# Designing a minibinder against YoeB

This site on the bacterial endoribonuclease YoeB is crowded with charge. Lysines and arginines lie among acidic residues and a little nonpolar surface, so a binder must compensate for the water it displaces from many polar groups.

Target sequence: MRLVSDRSAWDDCTHWQTTDRKVLQRINTLIDAALRDPLDGIGKPEQLKYGAAGAWSRRITEEHRLVYLVDGEDLIILQARYHY

The 93-residue starting binder: MDVDIPVRKSLEEAEEIIRRALEGFARVKVEVFEKSDGNPVILAEGYDEEDEEISIQYVDGGDLDVDAYDARSEEFRERFLEVVRRLEEELSN

This is the structural model for those sequences.
């Protein structure tokens, strides 16, 4: 499975790189878990009812979510900051 | 909050110890897998009743890392430290 990032999700990650590297480590751990199994694992994955069809969310912290979807062989990261 | 704990146990023993240390949390998830370099890994997390989270990562042969990325309440901080104390006692002896 390939990892693909929207530009906004990349900007979220670079925000964390300069603001809080422990949060970036958490995000990387969640992305690796999603690559192993997009539907189950750490971070309380749940399917979003609104927004991008087929998108999933994992908890980074109380205020922040990792949002992603699977498109064929791609895991597409849509967001890594804020709560929708 | 983060703490690294030396491990003097097998991977199987460490998994059991981690699962016991997280008993009583409202939600617990444990993953065991191999990284691409072949090293076994345990990832675990526990959420309390207020949805505050403790995260555990152990790569076989290394130290066990315990993190709380969003420890806002004093009760949760005390619970975090209790989990760490139990892990140190059981893993390092």
């Amino acid at each position: 499975m390939r990892l693909v990032s929207d530009r906004s999700a990349w900007d979220d990650c670079t925000h964390w790189q300069t603001t809080d590297r422990k949060v970036l480590q958490r995000i990387n751990t969640l992305i690796d878990a999603a690559l192993r199994d997009p539907l189950d694992g750490i971070g309380k994955p749940e399917q979003l009812k609104y927004g991008a069809a087929g998108a999933w969310s994992r908890r980074i912290t109380e205020e922040h979510r990792l949002v992603y979807l699977v498109d064929g062989e791609d895991l597409i990261i849509l967001q890594a900051r804020y709560h929708y | 909050m983060d703490v690294d704990i030396p491990v003097r146990k097998s991977l199987e023993e460490a998994e059991e110890i981690i699962r016991r240390a997280l008993e009583g949390f409202a939600r617990v998830k444990v993953e065991v897998f191999e990284k691409s370099d072949g090293n076994p890994v345990i990832l675990a997390e526990g959420y309390d009743e207020e949805d505050e989270e403790i995260s555990i990562q152990y790569v076989d042969g290394g130290d066990l890392d315990v993190d709380a990325y969003d420890a806002r309440s004093e009760e949760f901080r005390e619970r975090f430290l209790e989990v760490v104390r139990r892990l140190e006692e059981e893993l390092s002896n």

All structures and binding outcomes here come from computation, and none was measured. Each round edits the baseline, the best design so far.

## Round 1: Y69D

Problem: What happens when aspartate replaces tyrosine in binder strand 5?

Solution: Computed binding goes down. The ring lay against target K22 and R26, whereas aspartate pairs with target R59 but sits near the like-charged E62. Lost packing and repulsion may outweigh the new salt bridge, although contacts also shift elsewhere.

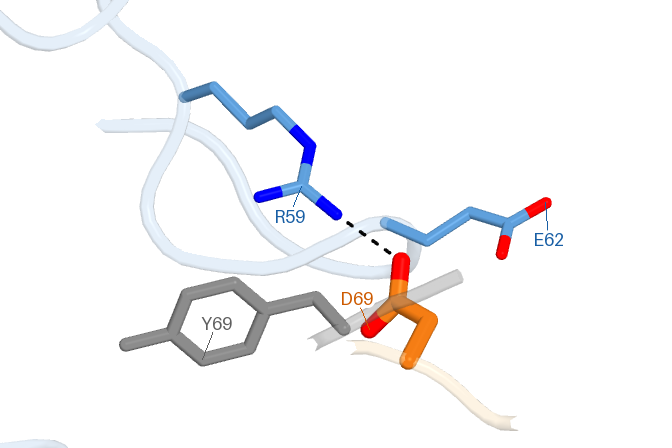
Y69D beside target R59 and E62, with the old binder overlaid on the new pose (old side chain gray, new orange, target residues blue). Each close-up shows one of several predicted models, with close polar atoms joined by dashes; the discussion ignores those that don't recur across predictions.

## Round 2: L43Q, E45F, S55Q, D67W

Problem: How do these edits across strands 3 to 5 fare?

Solution: They are predicted to be severely damaging, and the binder cannot be placed reliably. Previously, binder L43 touched target T29 and I42, binder E45 and D67 paired with target R26 and K22 respectively, and binder S55 grazed that arginine. Removing two acids could be costly, but no edit is isolated.

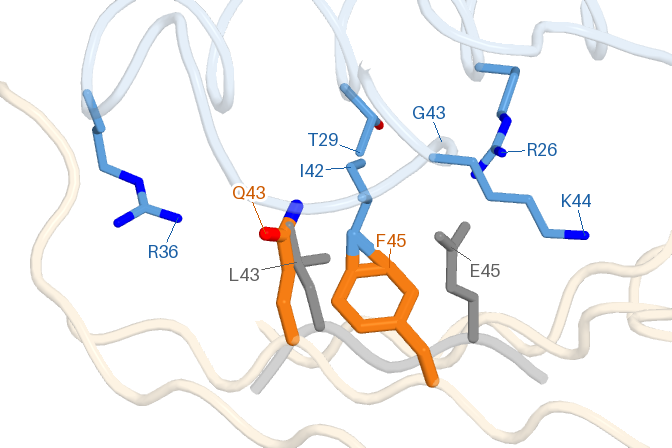
E45F and L43Q with target R26, T29, I42 and G43.

## Round 3: E15A, R27P, D51G, R72E

Problem: What follows from changing four scattered charged residues?

Solution: The set is expected to reduce affinity. D51G gives up salt bridges to target K44 and R59, keeping a backbone hydrogen bond to the latter. R27P loosens contact with target K44, R72E loses its pairing with target E62, and E15A in helix 1 has no lasting contact. The missing charge pairs may be responsible.

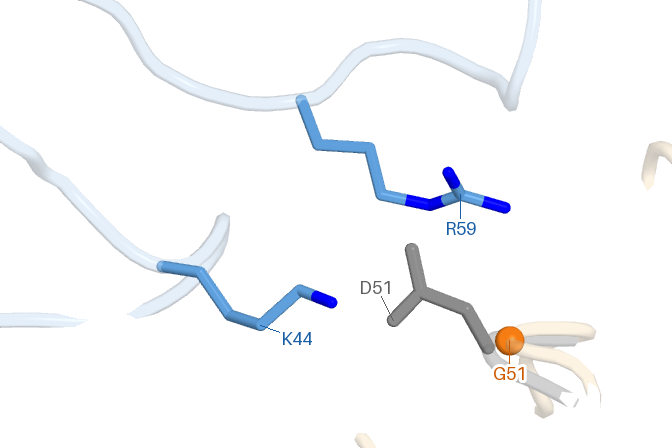
D51G with target K44 and R59.

## Round 4: K29H, F33Q, Y69W, D70H

Problem: How does the design respond to these edits in strands 2 and 5 and a loop?

Solution: The combination is computed to be unfavorable, and its placement is uncertain. In the baseline, binder K29 pairs with target D40, while binder F33, Y69 and D70 rest against target R36, K22/R26 and T61 respectively. Any of the replacements could contribute.

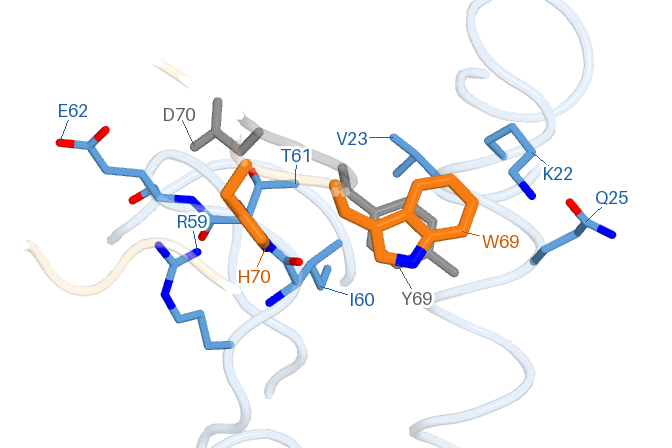
D70H and Y69W overlaid on the earlier pose, near target K22, R59, T61 and E62.

## Round 5: D67S

Problem: Does trading a strand 5 aspartate for serine matter?

Solution: The edit is predicted to be tolerated, with essentially no change, and the baseline stays. A salt bridge to target K22 becomes a glancing contact, suggesting that this pair contributes little.

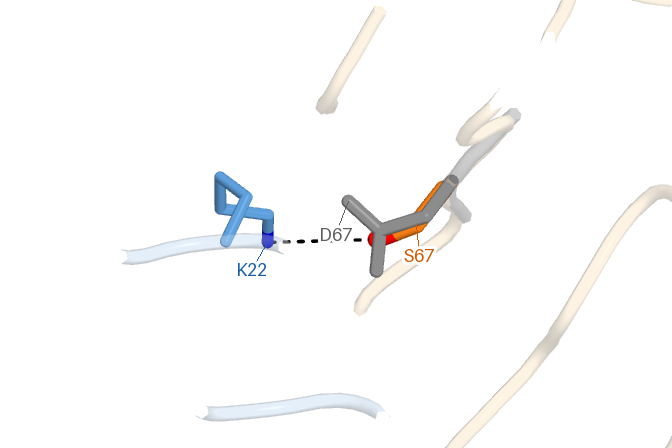
D67S with target K22.

## Round 6: Y69F

Problem: What comes of removing this strand 5 tyrosine's hydroxyl?

Solution: Computed binding goes up, and Y69F enters the baseline. The ring keeps target K22 and R26 and adds V23 and T61. Without a hydroxyl to satisfy, it probably settles more easily against their nonpolar parts.

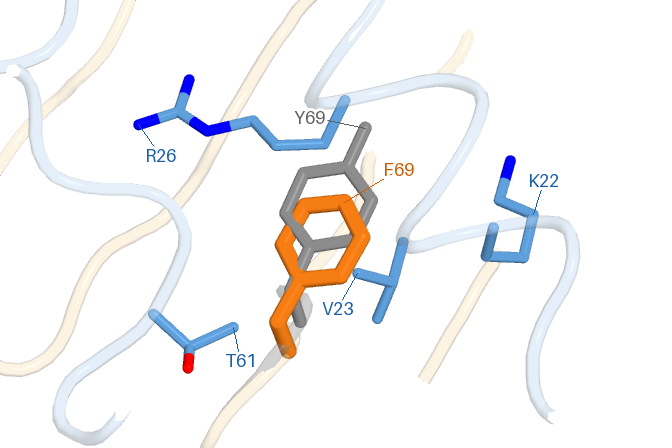
Y69F with target K22, V23, R26 and T61.

## Round 7: D67E

Problem: What does lengthening this strand 5 acid do?

Solution: It is predicted to be harmful. Glutamate retains the salt bridge to target K22 and adds packing there, so the contacts do not explain the decline.

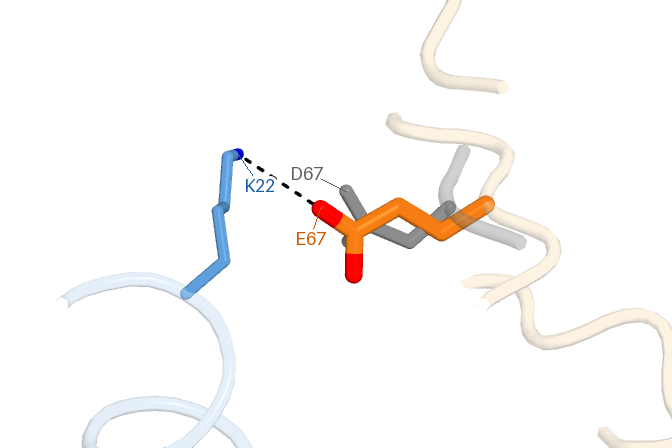
D67E with target K22.

## Round 8: D70Q

Problem: How does a neutral amide compare with this loop aspartate?

Solution: Computed binding goes down sharply. Both residues hydrogen-bond to the backbone of target E62, but glutamate lacks the salt bridge that aspartate now makes with target R59. Binder Y47 also loses touch with that arginine. The negative charge appears important.

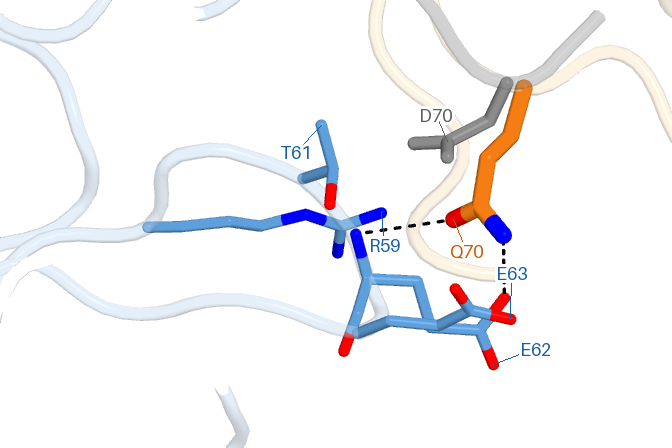
D70Q with target R59, T61 and E62.

## Round 9: D70Y

Problem: What about tyrosine at the same loop position?

Solution: It is expected to reduce affinity greatly. The ring lies against target R59, T61 and E62, but both the salt bridge and the hydrogen bond disappear, along with some packing elsewhere. Extra surface seems a poor substitute for the carboxylate.

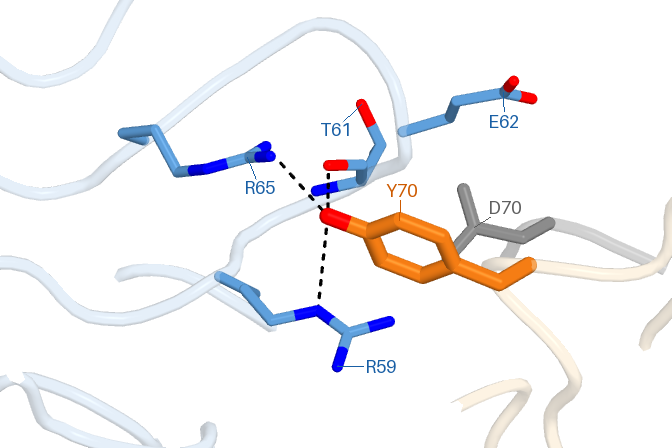
D70Y near target R59, T61 and E62, with the old binder overlaid on the new pose.

## Round 10: E53S

Problem: What results when a strand 4 glutamate becomes serine?

Solution: The edit is predicted to be advantageous and is kept. A salt bridge to target R26 vanishes, and serine has no stable partner yet, so the contacts leave the gain unexplained. Perhaps removing an acid eases charge crowding on the binder.

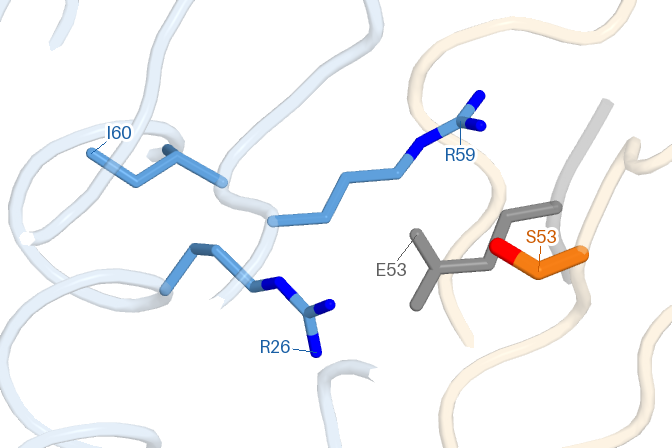
E53S with target R26, R59 and I60.

## Round 11: D67E

Problem: How does this strand 5 edit fare with E53S in place?

Solution: Again it is computed to be unfavorable. Either acid pairs with target K22. Binder R27 now approaches the like-charged target K44, a possible but uncertain cause.

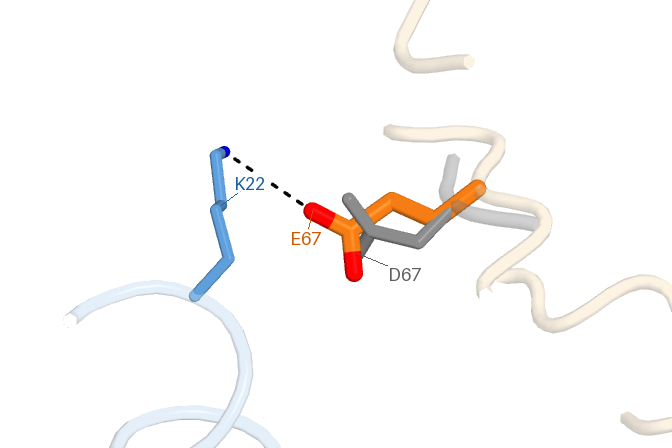
D67E beside target K22.

## Round 12: K35G

Problem: What is the effect of removing a strand 2 lysine side chain?

Solution: It is expected to enhance affinity, and K35G carries forward. The salt bridge to target D32 goes, while binder F33 reaches target A33, binder D4 pairs with target K22, and binder K29 hydrogen-bonds to the backbone of target G41. Some other packing is lost, but glycine may let the sheet settle better overall.

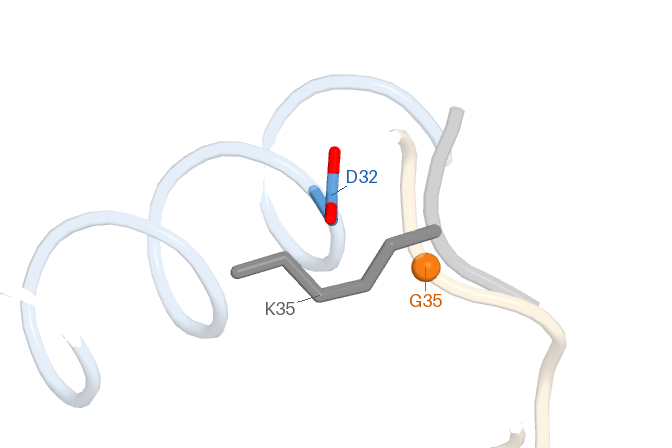
K35G near target D32, with the old binder overlaid on the new pose.

## Round 13: D48N, D60A, D67E, A68L

Problem: What do these edits in strand 3, a loop and strand 5 do together?

Solution: They are predicted to be helpful, and all join the baseline. Binder positions 48 and 60 make no lasting contact, and 68 skims target E62 before and after. Binder D67 had already lost its partner, and glutamate only brushes target I60, T61 and E62. These contacts neither explain the gain nor single out an edit.

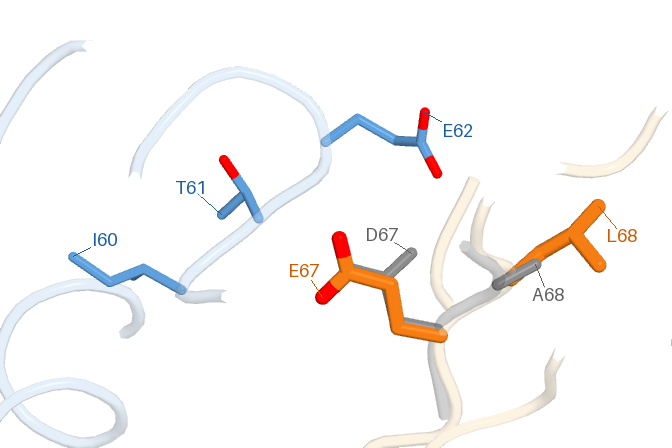
D67E and A68L with target I60, T61 and E62.

## Round 14: F33K, V41L, D65H, F69I

Problem: Where does this combination in strands 2, 3 and 5 lead?

Solution: Computed binding goes down steeply, leaving no dependable model of the complex. Binder F33 had covered target D32, A33 and R36, and binder F69 target R59, T61 and E62. Binder V41 touched target T29, and binder D65 paired with target K22. Losing two rings and an acid plausibly matters, though the effects cannot be separated.

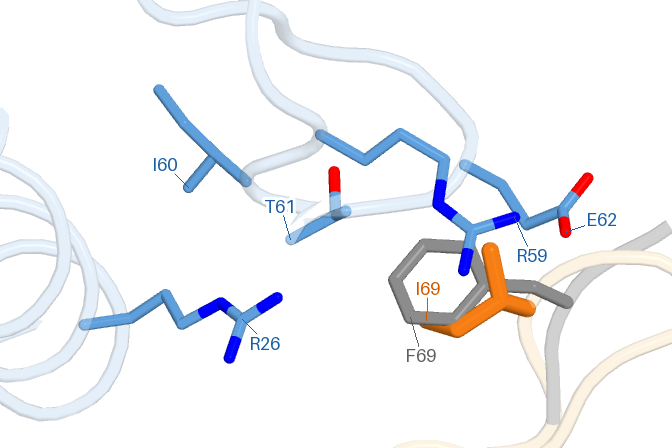
F69I overlaid on the earlier pose, near target R59, T61 and E62.

## Round 15: E45I

Problem: What happens when a strand 3 glutamate becomes isoleucine?

Solution: The edit is predicted to be highly damaging, and the binding arrangement becomes unclear. Glutamate bridged target R26 and R59, touched I42 and hydrogen-bonded to the G43 backbone. A hydrocarbon side chain cannot make those polar bonds, which likely anchor the interface.

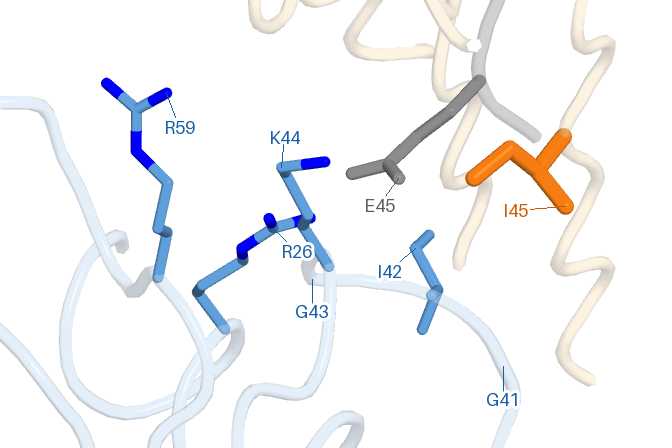
E45I with target R26, I42, G43 and R59.

## Round 16: L43A

Problem: How does shortening a strand 3 leucine turn out?

Solution: It is computed to be strongly unfavorable. Leucine spanned target T29 and I42, whereas alanine reaches only I42, and binder V41 also parts from target T29. This patch apparently needs nonpolar bulk.

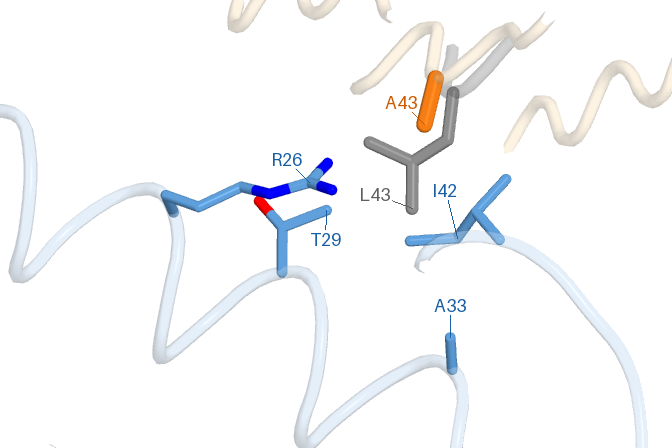
L43A with target T29 and I42.

## What this target wants

The best design comes from round 13 and carries K35G, D48N, E53S, D60A, D67E, A68L and Y69F. Its computed binding is far above the start's, and its interface is predicted with confidence.

Final sequence: MDVDIPVRKSLEEAEEIIRRALEGFARVKVEVFEGSDGNPVILAEGYNEEDESISIQYVAGGDLDVELFDARSEEFRERFLEVVRRLEEELSN

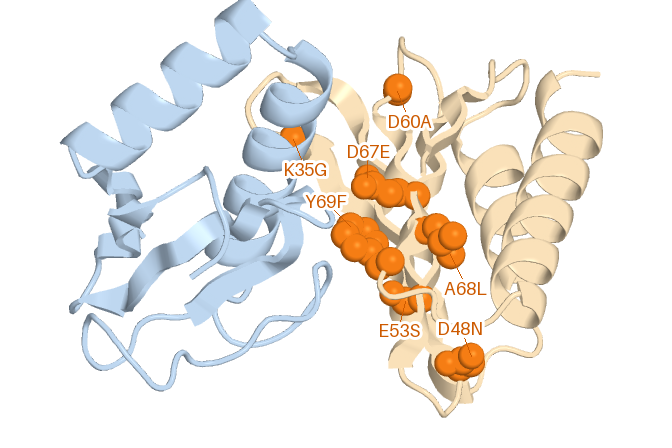
The final complex, with the target pale blue, the binder pale orange and side chains changed from the start as orange spheres.

The predictions favor a sheet with well-placed acids: binder E45 between target R26 and R59, and binder D70 in a loop beside target R59. They also favor leucine at binder position 43, spanning target T29 and I42, and phenylalanine at 69, which ends up against target R59, T61 and E62.

Small residues suit binder positions 35 and 53, with S53 finally hydrogen-bonding to target R59. Binder K29, E31, D51 and D65 pair with target D40, R36, K44 and K22 respectively, and binder F33 adds packing, though none was tested alone.

The predictions argue against removing the acids at binder positions 45 and 70, shrinking 43, or placing aspartate at 69. They do not reward every salt bridge, since two were removed with a computed gain. D67E, disfavored alone, survives only within a group and should not be copied by itself.